# Nanobody mutations at the surface of a bacterial DUF1851 protein

The target is a bacterial DUF1851 domain-containing protein, possibly a single domain of it.

Target sequence: MSGSTTLLIEIGQSWGWTGIAPVQVVKENPFGNLLAQDTNGKYWRLCPEEVSCEIIAESKLELDLLFEDRSFLDDWYMTPLVSLAEDLCGPLPKNRKYHPRVPVVLCGDYGGSNLVTVDQIDQLRFSGDIGRQIKDLPDGSEIELKVVE

Starting nanobody (125 residues): QVQLVESGGGSVQAGGSLRLSCVASGDTDSIRRMGWFRQAPGKEREGVAALLTNNRVTYYADSVKGRFTVSLDNAKNTVYLQMNSLKPEDTALYYCAARARRSLGRDIFLPFDYWGQGTQVTVSA

Predicted complex (target, then binder):
């Protein structure tokens, strides 16, 4: 099964609770962010490290305008963080992504020993499961977050 | 732009209580998370408690569970940290922090965009 087909299946299974119905993954970055086109031609950014998945462009034209914006490109490529992650963890092996070991809400930054590599499918799965759990909790609930190994 | 101002720090004996406040001003509608961090001398800064602003879902570090409570007053744009059963190891500089909606041109290296100056909590035996 191709890597693109595997990603689409996992996005649907782990992140479908957001309403994303992906038909194509258009781009990905080293932290596992995915840019995906949905069945309605809209474009979503899925951010495992922030546990977020939102529409960022309503059309290809709007998406193309975003990719001409220097601030958006800096945010998408995360080059200084990627450089730091390479220094700390080495280059990315195939099918792996950089990820914060301790959830950012606990440590407050992306430094030191807090960056690891994780399997891309596992990353989508556990981050999507966290988001689903938070969505289903009653307002005001307390959650527990696990440290990623 | 968001500005955060902490208050309520001070000195207390072990077993005592303190309530920290953090008033947010500026573009407060963009804030999605607020949290409290602390740093003791010679130690790394650590997360203490956090709250999602839309549904008040909360998180606590293991070391403070059952003793500390984070809450939000939307009308005053104020987040609180109620600290009960204080211990000497809770002595630290406490910082308020906020994460805004993902925005272009900001410092993307920080998981929280805005930080207060800190308020000192000292717990004596």
């Amino acid at each position: 099964m191709s890597g693109s087909t595997t990603l689409l299946i996992e996005i649907g299974q782990s992140w479908g609770w957001t309403g994303i119905a992906p038909v194509q993954v258009v781009k990905e970055n080293p932290f596992g962010n995915l840019l995906a086109q949905d069945t309605n031609g809209k474009y979503w950014r899925l951010c495992p490290e922030e546990v977020s998945c939102e529409i960022i462009a309503e059309s290809k034209l709007e998406l193309d305008l975003l990719f001409e914006d220097r601030s958006f490109l800096d945010d998408w490529y995360m080059t200084p963080l990627v450089s730091l992650a390479e220094d700390l963890c080495g280059p990315l092996p195939k099918n792996r992504k950089y990820h914060p070991r301790v959830p950012v809400v606990l440590c407050g930054d992306y430094g030191g020993s807090n960056l690891v590599t994780v399997d891309q499918i596992d990353q989508l799965r556990f981050s999507g499961d966290i988001g689903r759990q938070i969505k289903d909790l009653p307002d005001g609930s307390e959650i527990e977050l696990k440290v990623v190994e | 732009q968001v500005q955060l101002v902490e208050s309520g720090g001070g000195s207390v004996q072990a077993g005592g209580s303190l309530r920290l406040s953090c008033v947010a001003s500026g573009d407060t509608d963009s804030i999605r998370r607020m949290g409290w961090f602390r740093q003791a001398p010679g130690k790394e800064r650590e997360g203490v408690a956090a709250l999602l602003t839309n549904n008040r879902v909360t998180y606590y570090a293991d070391s403070v569970k059952g003793r500390f409570t984070v809450s939000l007053d939307n009308a005053k744009n104020t987040v609180y940290l109620q600290m009960n059963s204080l211990k000497p190891e809770d002595t630290a500089l406490y910082y308020c922090a906020a994460r805004a909606r993902r925005s272009l041109g900001r410092d993307i290296f920080l998981p929280f965009d805005y930080w207060g100056q800190g308020t000192q909590v000292t717990v004596s035996a």

The site combines acidic helical residues (Glu49, Glu50, Asp75), a largely hydrophobic loop (Val102 to Tyr110) and a segment running from Ile134 to Leu145. Numbering is sequential along each chain, not an antibody scheme. All structures and effects come from calculation, and none has been measured.

Mutations are always in the binder, and each variant is compared with its parent, the best design so far.

## 1. V57M and L110Q

This pair underperforms the starting design in silico. In the parent, CDR2 Val57 rests against target Ile143, while CDR3 Leu110 only grazes target Tyr110. The variant has no reliable pose, so any cost of the longer methionine cannot be separated from that of the polar glutamine.

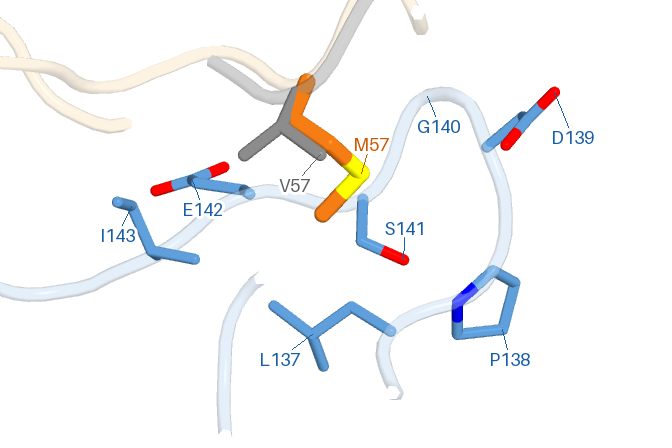
V57M overlaid on the parent's pose near target Leu137 to Ile143, with the old side chain gray, the new one orange and target residues blue. Only one of the repeated predictions is pictured each time, with dashes for its possible hydrogen bonds; the text follows the consensus of the predictions, so the two can differ.

## 2. T58D and L110W

Together these are computed to be strongly unfavorable. In the parent, CDR2 Thr58 forms backbone-to-backbone hydrogen bonds with target Ser141 and Ile143. Aspartate may disturb this strand-like pairing, or tryptophan may crowd position 110, but the variant's placement is too uncertain to tell.

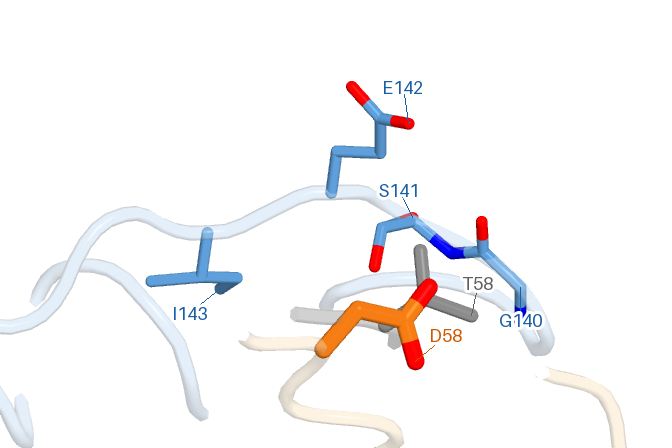
T58D beside target Gly140 to Ile143.

## 3. G105Q and F109W

These CDR3 mutations are predicted to destabilize the complex greatly. Binder Gly105 lies at the edge of target Ser71, and binder Phe109 leans on target Pro80 and Leu81. Both replacements add bulk that may not fit, and no dependable pose emerges.

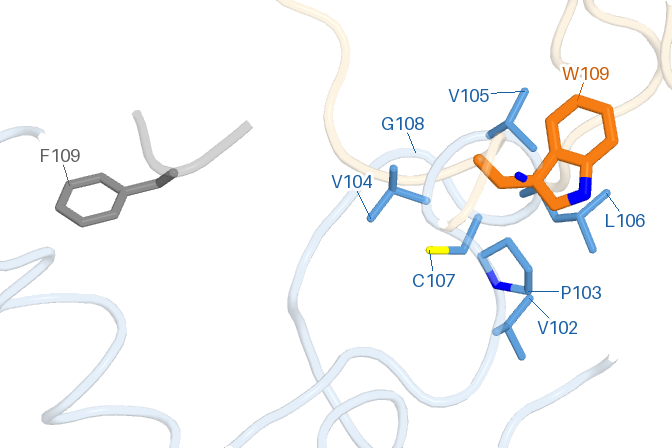
F109W superimposed on the parent's pose, with target Val102 to Gly108.

## 4. Y59H and P111L

The combination is computed to be unfavorable. CDR2 Tyr59 covers target Leu106, Ile143 and Leu145, while CDR3 Pro111 sits against target Val104 and Gly108 to Tyr110. Histidine offers less hydrophobic surface and leucine removes a backbone constraint, so either could explain the poorly defined binding mode.

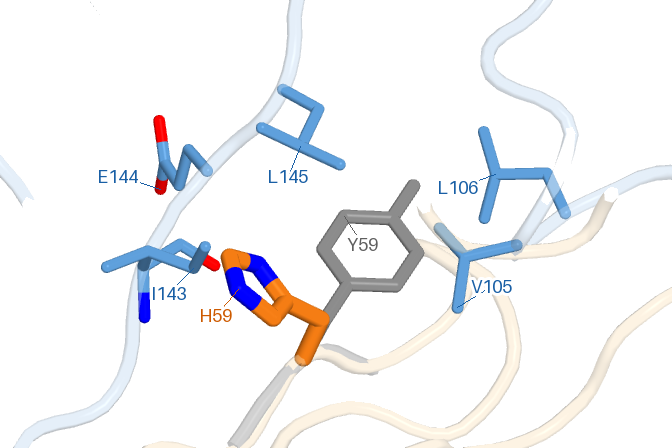
Y59H placed on the parent's pose near target Leu106, Ile143 and Leu145.

## 5. R32Q and V57I

This variant outperforms the parent in silico. CDR1 position 32 gives up its salt bridge to target Glu54 and keeps no stable contact. Ile57 retains target Ile143 and also reaches Ile134, plausibly because its extra carbon better fills the hydrophobic space.

Elsewhere, binder Arg33 gains a salt bridge to target Glu50, binder Glu44 a hydrogen bond to the target Ser113 backbone, and binder Ala50 a contact with target Cys107. Neither mutation is tested alone, and both are carried forward.

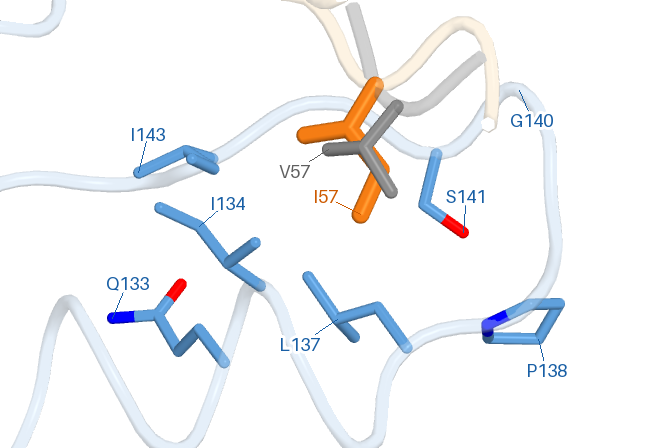
V57I among target Ile134, Leu137, Ser141 and Ile143.

## 6. R33D and F112G

A large destabilization of the complex is predicted for this pair. CDR1 Arg33 pairs with target Glu50, touches target Val105 and hydrogen-bonds to its backbone, while CDR3 Phe112 contacts target Cys107. Aspartate may repel Glu50, and glycine removes the aromatic ring entirely. The variant cannot be placed with confidence.

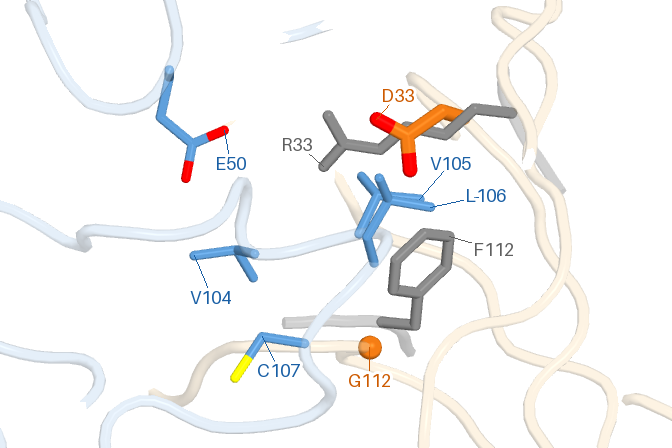
R33D and F112G with target Glu50 and Val104 to Cys107.

## 7. R106P

Proline here underperforms in silico. CDR3 Arg106 only brushes target Asp75, and its replacement makes no persistent contact. Two framework interactions also disappear: binder Glu44 with target Ser113, and binder Arg45 with target Asp109. Proline may reshape the loop, while also removing a positive charge near acidic residues.

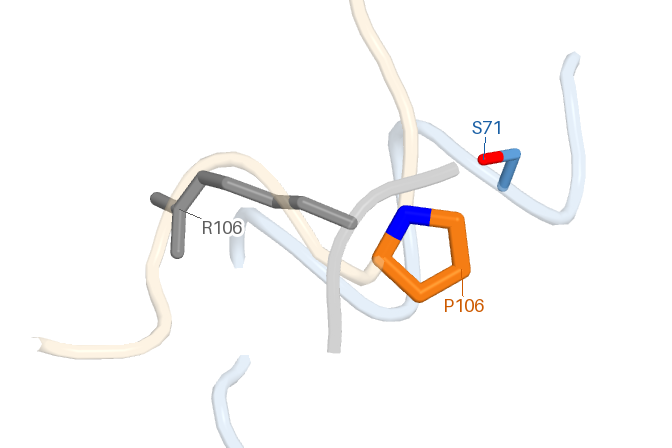
R106P near target Ser71, with the parent overlaid on the variant's pose.

## 8. N55L and R56K

These CDR2 mutations are computed to be highly unfavorable, leaving no trustworthy pose. Binder Asn55 hydrogen-bonds to the target Ile134 backbone and pairs its own backbone with target Gly140, whereas binder Arg56 only skims target Gly140 and Ser141. Leucine lacks a hydrogen-bonding side chain, making it a likelier cause than the conservative lysine.

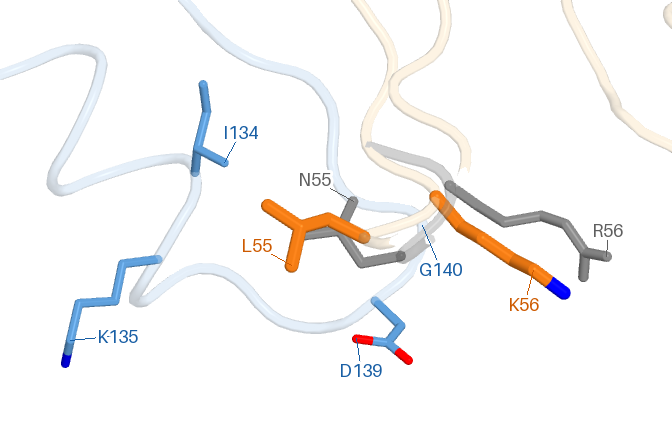
N55L and R56K superimposed on the parent's pose near target Ile134, Lys135, Asp139 and Gly140.

## 9. M34V and D113N

The pair is predicted to stabilize the complex. Neither CDR1 position 34 nor CDR3 position 113 holds a lasting target contact, before or after. Binder Ile57 gains target Ser141 but loses Ile134, binder Arg33 loses its hydrogen bond to target Val105, and the salt bridge from binder Arg45 to target Asp109 breaks.

These contacts do not explain the gain, although removing a negative charge may suit an acidic target. Both mutations join the parent.

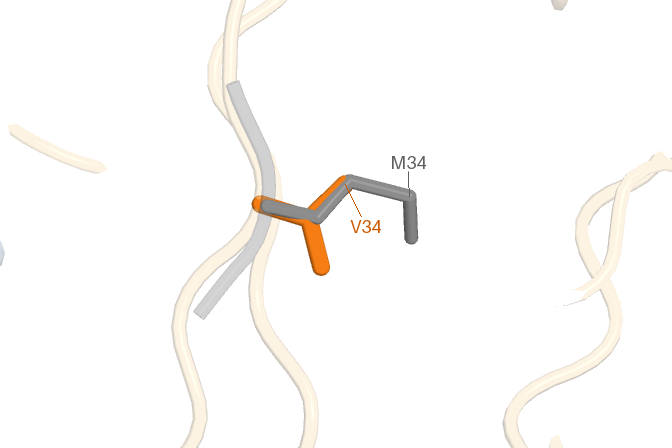
M34V, with no target residue close enough to be drawn.

## 10. R56S

This mutation is computed to be essentially neutral and is not kept. Like arginine, serine in this CDR2 position only skims target Gly140 and Ser141, suggesting that neither length nor charge matters much here.

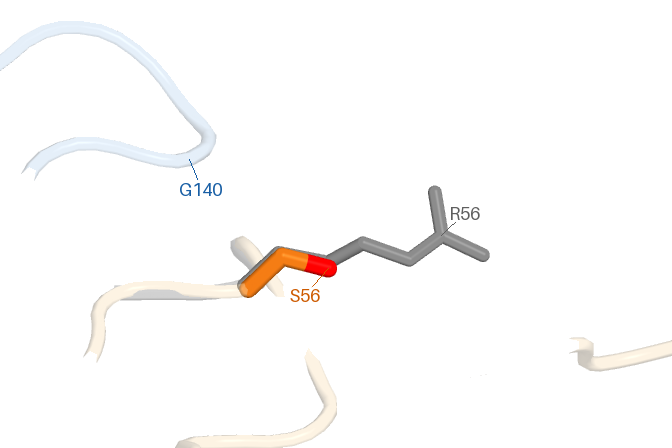
R56S beside target Gly140.

## 11. A50Y and N55Y

The double tyrosine variant underperforms by a wide margin in silico and has no reliable pose. CDR2 Ala50 fits against target Leu106 and Cys107, where a ring may lack room. Tyrosine at binder position 55 also replaces the amide that bonds to the target Ile134 backbone.

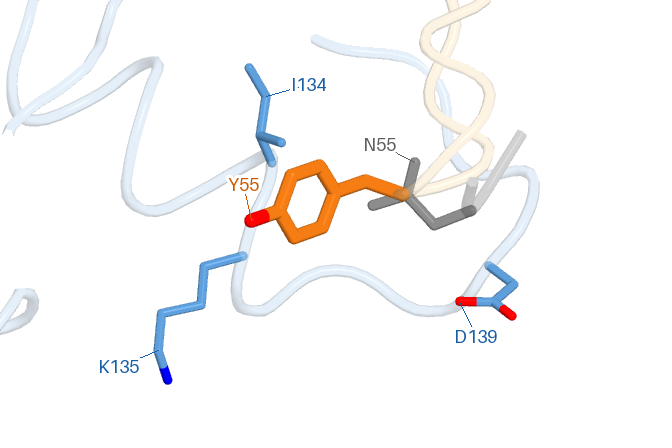
N55Y overlaid on the parent's pose near target Ile134, Lys135 and Asp139.

## 12. R33Y and A50I

This combination is predicted to be severely destabilizing. Tyrosine cannot reproduce the salt bridge from binder Arg33 to target Glu50, and isoleucine adds bulk facing target Leu106 and Cys107. The pose is again unresolved. Both enlargements of Ala50 fare poorly, consistent with tight space, though each accompanies another mutation.

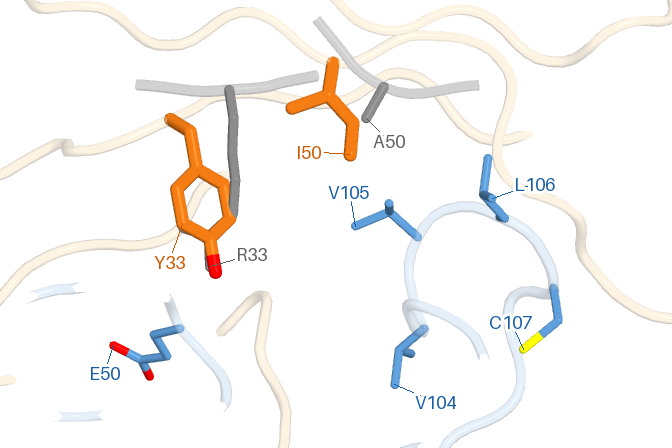
R33Y and A50I with target Glu50 and Val104 to Cys107.

## 13. I57D and I108G

The computed effect of this pair is very unfavorable. Binder Ile57 lies against target Ser141 and Ile143, and CDR3 Ile108 against target Leu81. A charge at the first position and no side chain at the second probably strip away hydrophobic packing, but no clear pose shows which matters more.

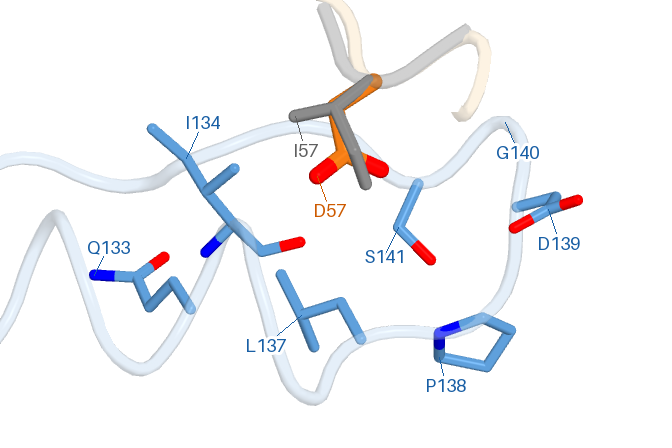
I57D placed on the parent's pose near target Ile134 and Leu137 to Ser141.

## 14. G105R and F109L

This variant performs about as well as the parent in silico and is not adopted. Binder position 105 has no consistent contact as glycine or arginine. Leu109 loses the phenylalanine's contacts with target Pro80 and Leu81 and only grazes target Asp75. That packing therefore seems dispensable, unless the added positive charge offsets its loss.

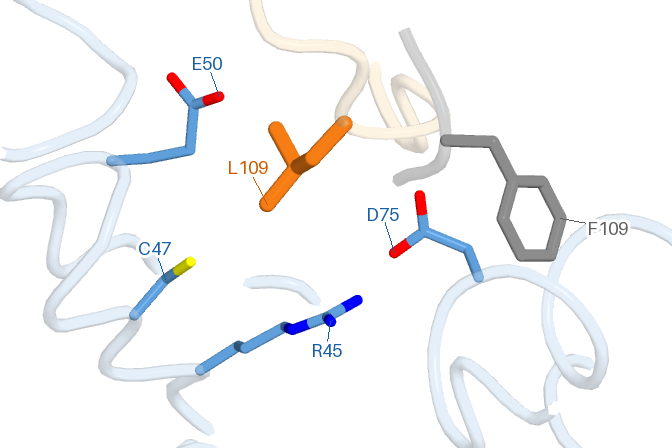
F109L near target Arg45, Cys47, Glu50 and Asp75, with the parent overlaid on the variant's pose.

## 15. R33S

Serine at this CDR1 position is computed to be favorable and enters the parent. The salt bridge to target Glu50 is lost, but Ser33 stays against target Val105 and hydrogen-bonds to its backbone. Binder Arg99 now pairs with Glu50, while binder Gln32 and Leu52 gain contacts with target Val105 and Leu106, respectively.

A small, uncharged side chain may let the hydrophobic loop settle closer. This would fit the poor results of the variants carrying charged aspartate or bulky tyrosine here.

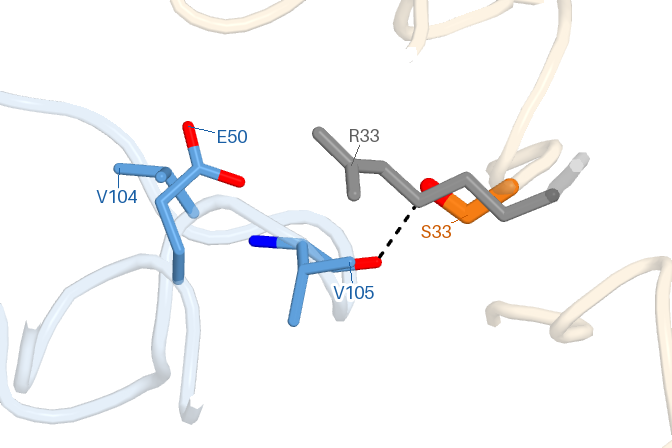
R33S beside target Glu50, Val104 and Val105.

## 16. L52D and P111R

These mutations are predicted to destabilize the complex sharply. CDR2 Leu52 spans target Leu106 and Ile134, and binder Pro111 nestles against target Val104, Asp109 and Tyr110. Both replacements put charge into largely nonpolar contacts, a plausible reason why no credible pose is found.

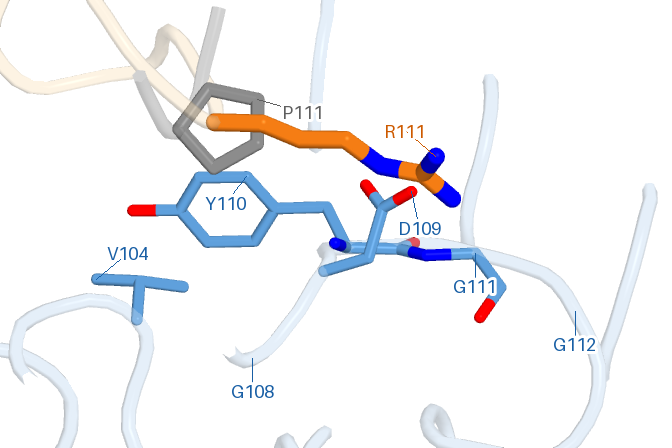
P111R superimposed on the parent's pose, with target Val104 and Gly108 to Gly112.

## Best design and target preferences

The best design is variant 15, carrying R32Q, R33S, M34V, V57I and D113N. It far outperforms the starting nanobody in silico, although its predicted interface is only moderately confident.

Final sequence: QVQLVESGGGSVQAGGSLRLSCVASGDTDSIQSVGWFRQAPGKEREGVAALLTNNRITYYADSVKGRFTVSLDNAKNTVYLQMNSLKPEDTALYYCAARARRSLGRDIFLPFNYWGQGTQVTVSA

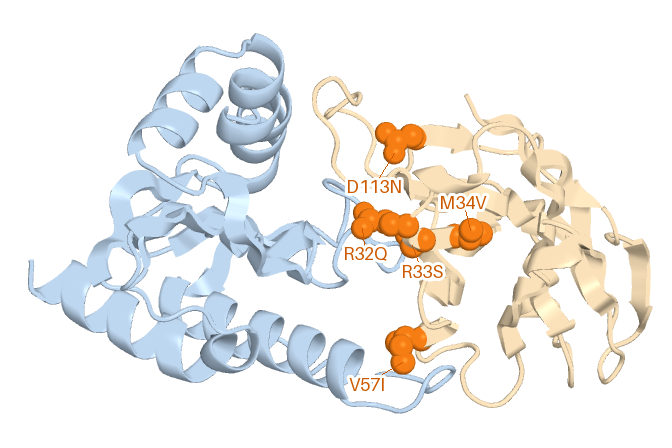
The final complex, with the target pale blue, the binder pale orange and the side chains that differ from the start as orange spheres.

The predictions favor close, uncharged packing around target Val104 to Cys107. The binder supplies it through small residues at 33 and 50, hydrophobic Leu52, Tyr59 and Phe112, and compact Pro111. Along target Ile134 to Leu145, they favor branched, hydrophobic Ile57, with Asn55 and Thr58 hydrogen-bonding to the target backbone.

In CDR3, binder Arg99, Arg102 and Arg106 provide positive charge for target Glu50, the latter two also reaching Asp75, while binder Ile108 covers target Met78. Binder positions 56, 105 and 109 appear more tolerant, though not of every combination.

The predictions argue against proline at 106. More tentatively, since the evidence comes from paired mutations, they disfavor bulk at 33 and 50, acidic residues at 33, 52, 57 and 58, loss of Asn55 or Pro111, and glycine at 108 or 112.